# Designing a nanobody against BolA

The target is the bacterial cell division protein BolA.

Target sequence: MQVENVKALIDQAIAGCDVEVTIDGSHVHLIVVSKAFEGLNAVKRQQLVYGALNDVIASGEIHAVHMKTYTPAERPSQA

Starting nanobody, numbered sequentially along its chain: QVQLVESGGGSVQAGGSLRLSCAASGYTSSILLMAWFRQAPGKGDERVAVINLFVGITNYADSVKGRFTISQDNAKNTVYLQMNSLKPEDTALYYCASISVLPSGEFEHNWGQGTQVTVSS

Every structure and every effect on binding described here is a model's prediction, plausible perhaps, but never measured.

## The CDR3 edge and the target's Gln47

What happens if the starting nanobody, our first incumbent, takes p.Phe54Val in CDR2 and p.Gly105Ala in CDR3? Predicted affinity is about the same, and the incumbent stays. Valine still rests against the target's Gln47. Ala105 lacks glycine's backbone hydrogen bond to target Val65, and binder Ser104 loses its bond to target His66. A new salt bridge from the binder's framework Arg47 to target Asp55 may offset those losses.

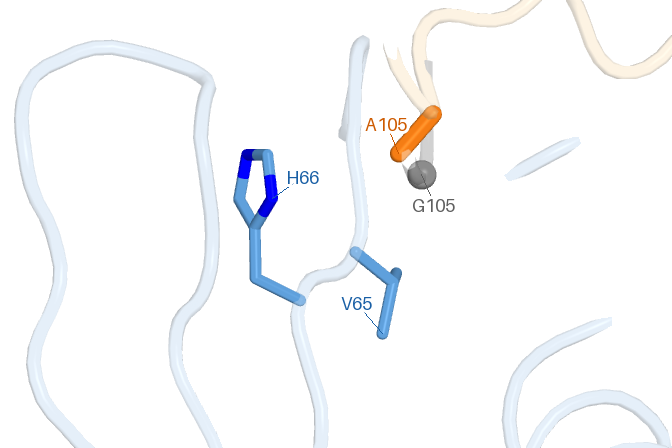
The p.Gly105Ala mutation beside target Val65 and His66, with the old side chain gray, the new one orange and the target's residues blue. In every panel, a dashed line is a polar contact in that particular model; only those that persist from model to model count as bonds in the text.

How does p.Phe54Tyr fare on its own? It ranks worse and is dropped. Phenylalanine lay against the target's Gln47, and tyrosine adds only a hydroxyl, yet the model can no longer place the binder reliably. The contacts do not explain why.

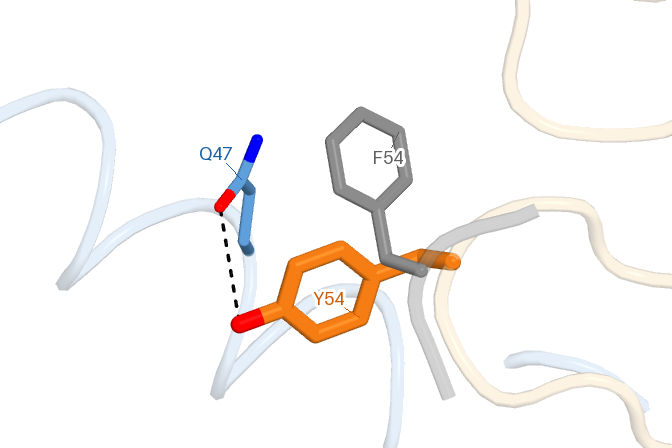
The p.Phe54Tyr mutation beside target Gln47.

What about p.Leu33Lys in CDR1 with p.Phe107Ser in CDR3? By the model, this variant is far less likely to bind, and its placement is uncertain. Leu33 met the target's helical Asn54, Ile57 and Ala58. Phe107 nestled among target Tyr50, Ile57 and residues Ile62 through Val65, with a backbone bond to His63. Trading these hydrophobic groups for a charge and a small hydroxyl probably undermines the packing, though the blame cannot be divided.

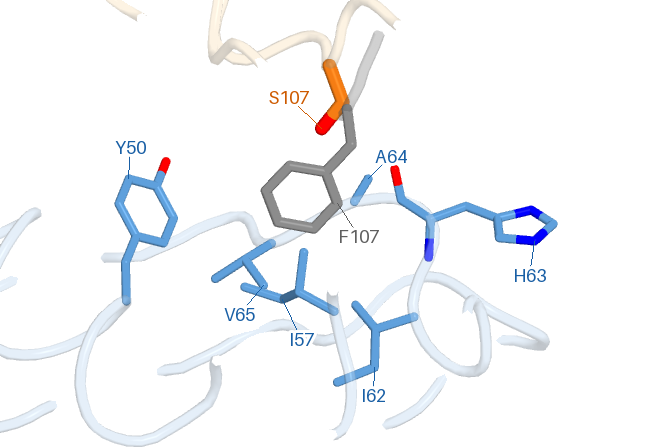
The p.Phe107Ser mutation, overlaid on the earlier design's pose, with target Tyr50, Ile57 and Ile62 through Val65.

Suppose p.Phe54Tyr is combined with p.Gly105Tyr: what then? The modelled interaction gets stronger, and this pair becomes the incumbent. Tyr54 lies against target Gln47. Tyr105 only grazes the target around Tyr50 and His66, and the backbone bonds from binder positions 104 and 105 are gone. Elsewhere, binder Arg47 pairs with target Asp55, binder Val55 reaches target Gln47, and binder Ile57 meets target Gly51. Since Tyr54 alone ranked worse, Tyr105 makes the difference here, perhaps by shifting how the whole binder sits.

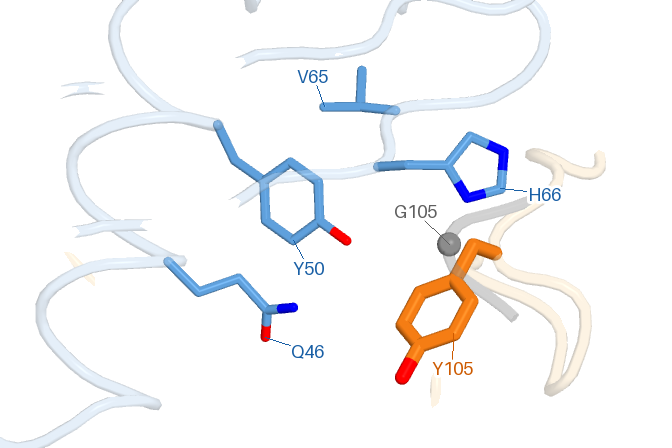
The p.Gly105Tyr mutation with target Gln46, Tyr50, Val65 and His66.

Where does p.Tyr54Phe with the CDR3 mutation p.Glu106Asn take us? Predicted affinity is lower, so neither is kept. Either ring at binder position 54 contacts target Gln47, and either residue at 106 skims target His27, His63 and Ala64. Losing a negative charge near histidines could matter, but the contacts are essentially unchanged and settle nothing.

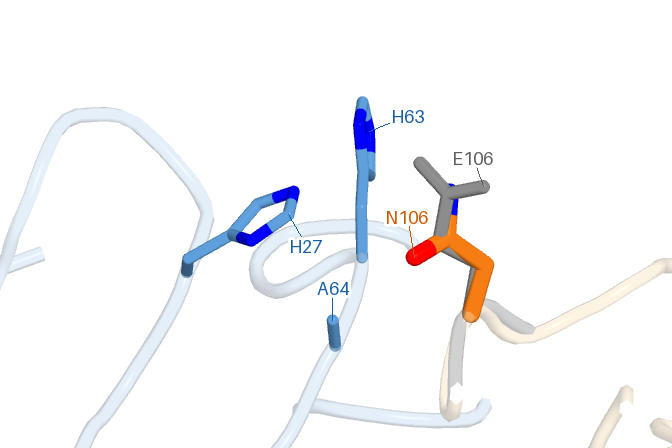
The p.Glu106Asn mutation near target His27, His63 and Ala64.

## The loops along the target's helix

What does p.Asn52Ala do in CDR2? The variant is predicted to bind more weakly and is set aside. Asparagine lightly touched target Gln47, Tyr50, Gly51 and Asn54, whereas alanine brushes only Asn54. The longer, polar side chain presumably fits this stretch of helix better, even through slight contacts.

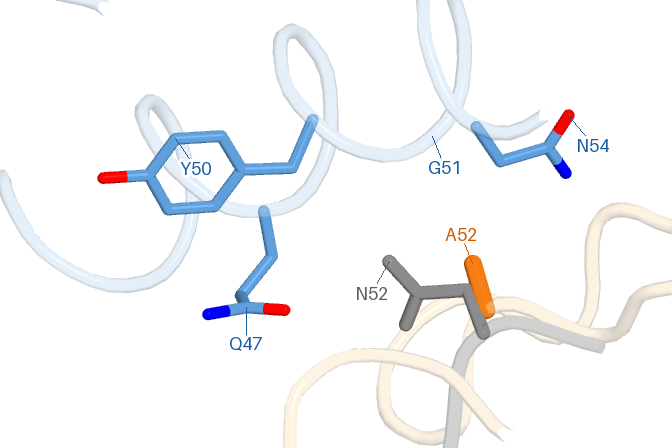
The p.Asn52Ala mutation with target Gln47, Tyr50, Gly51 and Asn54.

How about p.Val50His and p.Thr58Asn, both in CDR2? They rank far worse, with no dependable placement of the binder. Binder Val50 sat against target Asn54 and Ala58, while Thr58 hardly reached Asn54. A bulky, polar ring in valine's place is the likelier culprit, but this trial does not separate the two.

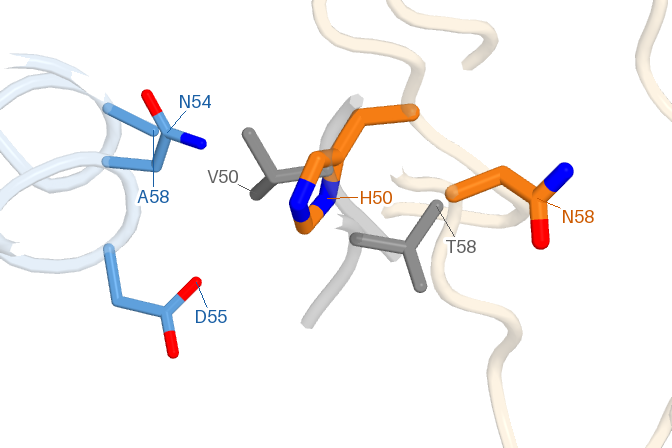
The p.Val50His and p.Thr58Asn mutations near target Asn54, Asp55 and Ala58.

What comes of changing neighbors in CDR1, with p.Leu32Pro and p.Leu33Ile? The model finds this design more likely to bind, and it is the new incumbent. Proline keeps leucine's contact with target Tyr50, while Ile33 holds target Ile57 but gives up Asn54. Binder Asn52 also gains a hydrogen bond to the backbone of target Gln47. Both new residues are hydrophobic and restrict the backbone, so together they may settle the loop.

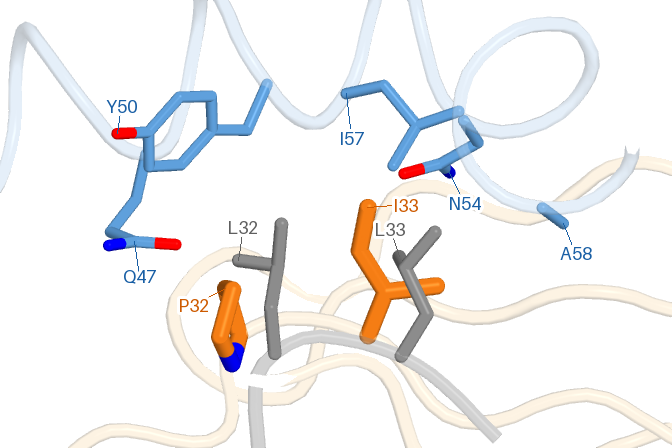
The p.Leu32Pro and p.Leu33Ile mutations with target Gln47, Tyr50, Asn54, Ile57 and Ala58.

What if p.Tyr105Gly restores the original CDR3 residue? Predicted affinity is far lower, and tyrosine stays. In the incumbent its ring leans on target His66, and without it the model finds no convincing arrangement. Glycine removes that surface and probably loosens the loop. The starting design managed with glycine, so this dependence seems tied to the other residues present, possibly Tyr54.

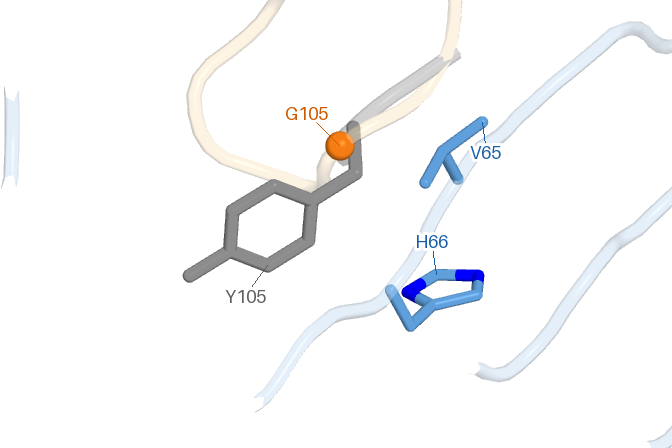
The p.Tyr105Gly mutation beside target Val65 and His66.

How does the model judge p.Pro32His in CDR1 with p.Asn59Arg in CDR2? It predicts much weaker binding, and both are discarded. His32 exchanges packing against target Tyr50 for a hydrogen bond to Gln47. Arg59 makes a salt bridge with target Asp55 but forfeits asparagine's bond to Asn54. Meanwhile, binder Asn52 loses its hold on the target's Gln47 backbone and Gly51, and binder Val55 leaves target Leu48. The new polar contacts apparently do not repay the disturbed fit.

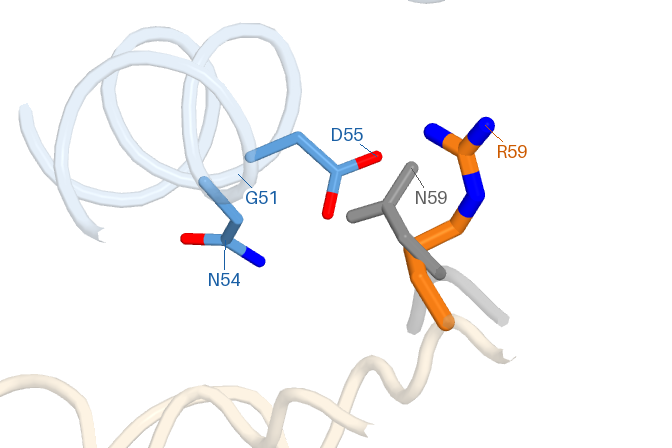
The p.Asn59Arg mutation with target Gly51, Asn54 and Asp55.

And p.Ala35Leu in CDR1 with p.Asn59Leu? The modelled interaction gets much weaker, leaving the incumbent in place. Leu35, like alanine, scarcely reaches target Ala58, and Leu59 cannot supply the hydrogen bond to target Asn54. Binder Ile99 gains contact with target Ile57, but binder Val50 comes away from target Asn54 and Ala58, and Asn52 loses its bond to the Gln47 backbone. Added bulk, the missing amide or both may unseat CDR2.

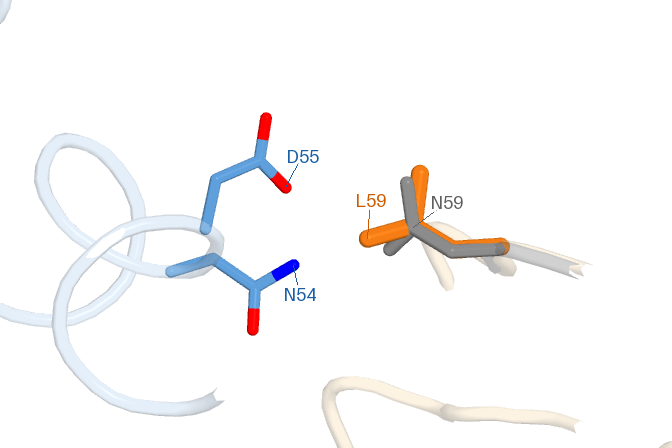
The p.Asn59Leu mutation near target Asn54 and Asp55, with the old binder overlaid on the new pose.

What does p.Pro32Val do by itself? This design is predicted to bind more tightly and takes over as the incumbent. Valine retains the contact with target Tyr50 and adds one with Gln47. Its compact, branched side chain seems well shaped to meet both residues, which lie about a helical turn apart.

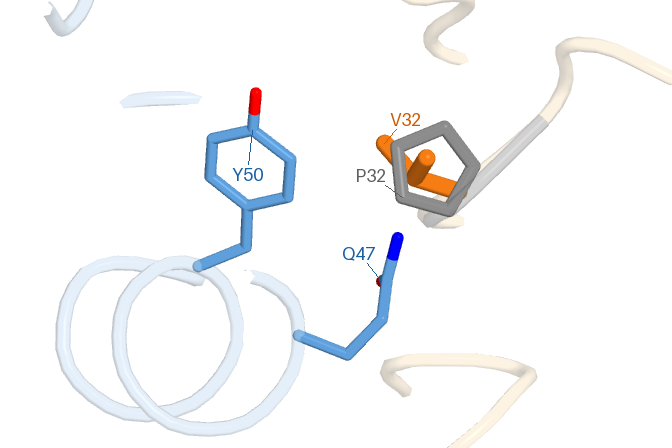
The p.Pro32Val mutation with target Gln47 and Tyr50.

What of two conservative mutations, p.Asn59Gln and, in CDR3, p.Ile99Leu? They rank far worse, and the binder's position becomes uncertain. Asn59 hydrogen-bonded to target Asn54, and Ile99 rested on target Ala58. Glutamine carries the amide farther out and leucine moves the branch point, so geometry may matter as much as chemical class at one or both sites.

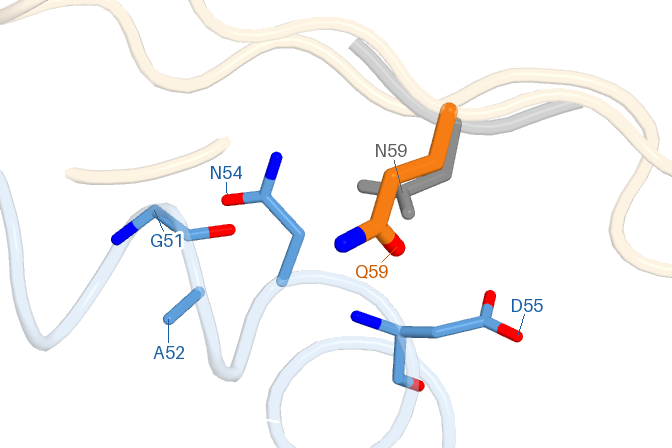
The p.Asn59Gln mutation, overlaid on the earlier design's pose, with target Gly51, Ala52, Asn54 and Asp55.

How does an aromatic ring fare in CDR2, with p.Val50Phe? The variant is far less likely to bind, by the model, and valine stays. Phenylalanine touches target Ala58 but no longer Asn54. Binder Arg47 swaps its salt bridge with target Asp55 for a bond to the Ala58 backbone. Binder Asn52 switches from the target's Gln47 backbone to Asn54, and Ile33 moves from Asn54 to Ala58. These shifts suggest that the ring is too large and displaces the binder along the helix, and size could explain the histidine result too.

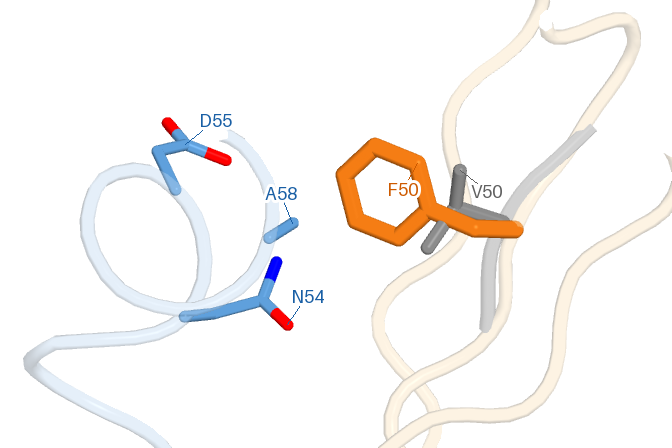
The p.Val50Phe mutation with target Asn54, Asp55 and Ala58, the old binder overlaid on the new pose.

## CDR3 between the target's helix and strands

What follows from p.Thr58Gln with p.Phe107Tyr? Predicted affinity falls a long way, and the model cannot settle on a binding mode. Binder Thr58 had only a glancing contact with target Asn54, but Phe107 occupied the pocket by target Tyr50, Ile57 and Ile62. An extra hydroxyl may lack room or a partner there, although Gln58 could also contribute.

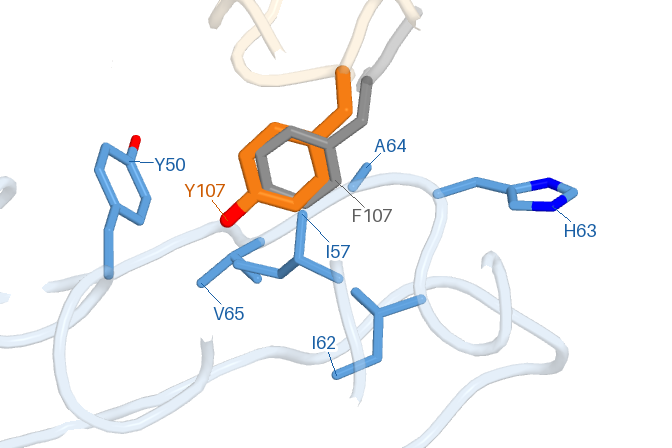
The p.Phe107Tyr mutation with target Tyr50, Ile57 and Ile62 through Val65.

Now take p.Phe107Gln with p.His109Tyr, both in CDR3: what do we get? This variant also ranks far worse, without a trustworthy placement. Glutamine offers a flexible, polar group where a ring filled the target's pocket. His109 had hydrogen-bonded to the backbone of target Ile57 and Ala58, a geometry that the longer tyrosine is unlikely to reproduce. Either change could be costly.

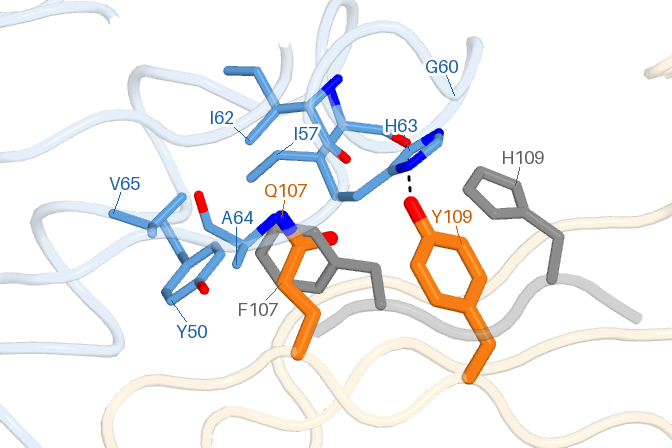
The p.Phe107Gln and p.His109Tyr mutations with target Tyr50, Ile57, Gly60 and Ile62 through Val65.

What happens when p.Val101Ile in CDR3 accompanies p.Phe107Ser? The design is predicted to bind much more weakly, and again its docking is unresolved. Val101 and Phe107 both met target Tyr50. Serine would leave the pocket largely empty, and isoleucine's extra carbon is unlikely to compensate, though its own effect is unknown.

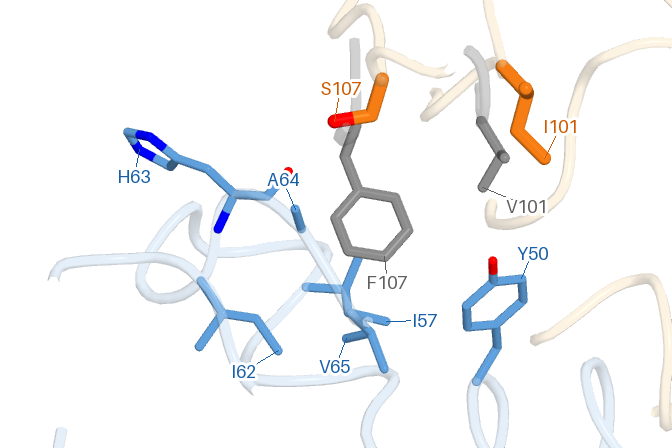
The p.Val101Ile and p.Phe107Ser mutations, overlaid on the earlier design's pose, with target Tyr50, Ile57 and Ile62 through Val65.

Where do p.Val55Leu in CDR2 and p.Glu106Tyr in CDR3 leave us? The modelled interaction is much weaker, so the incumbent stands. Leu55 keeps target Gln47 and Leu48 but loses Lys44. Tyr106 lies against target His27 and hydrogen-bonds to it, yet gives up Ala64, while binder Tyr105 parts from target His66. The new bond seems a poor exchange for packing lost in both loops.

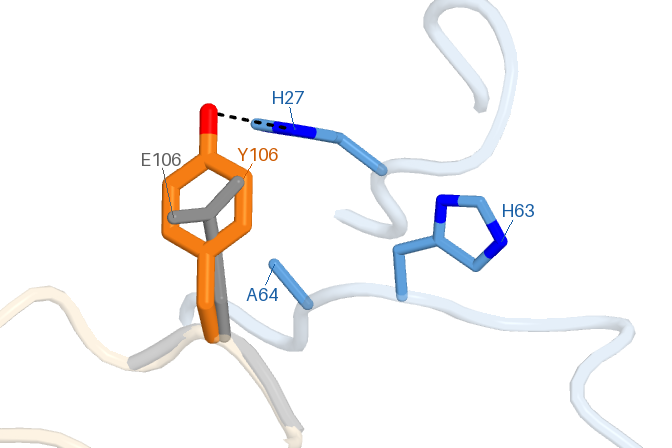
The p.Glu106Tyr mutation with target His27, His63 and Ala64.

## What BolA wants from a binder

The best design overall carries p.Leu32Val, p.Leu33Ile, p.Phe54Tyr and p.Gly105Tyr. It ranks far better than the start, and the model is confident of its interface.

Final sequence: QVQLVESGGGSVQAGGSLRLSCAASGYTSSIVIMAWFRQAPGKGDERVAVINLYVGITNYADSVKGRFTISQDNAKNTVYLQMNSLKPEDTALYYCASISVLPSYEFEHNWGQGTQVTVSS

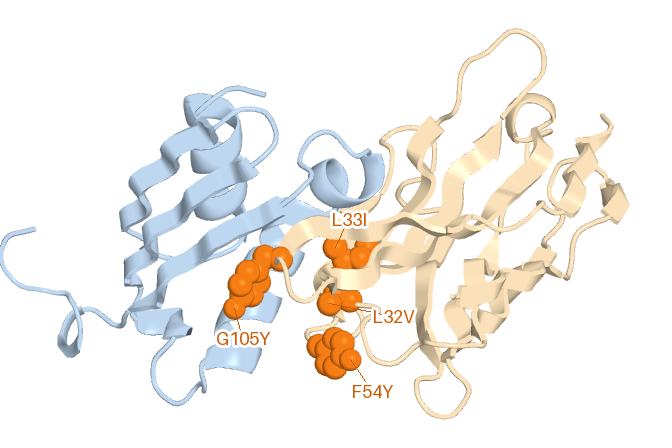
The final complex, with the target pale blue, the binder pale orange and the side chains that differ from the start as orange spheres.

In CDR3, the predictions favor Phe107 in the pocket between the target's Tyr50, Ile57 and Ile62, with its backbone bonded to His63. Every replacement fared much worse, though each came with a second mutation. They also favor Tyr105 against target His66, at least when binder Tyr54 lies against target Gln47. Glu106 beside target His27 and His109 at the end of the helix are worth retaining, on less direct evidence.

Along the helix, the predictions favor compact hydrophobic residues on the binder: Val32 against target Gln47 and Tyr50, Ile33 against target Asn54 and Ile57, and Val50 against target Asn54 and Ala58, supported by Val55, Ile99 and Val101. Short amides supply hydrogen bonds, from binder Asn52 to target Gln47 and from binder Asn59 to target Asn54, while binder Arg47 pairs with target Asp55.

The predictions argue against rings at binder position 50, polar substitutes for Phe107, trimming Asn52, replacing Asn59 and pairing Tyr54 with Gly105. They also caution against buying a new hydrogen bond or salt bridge at the expense of the surrounding fit.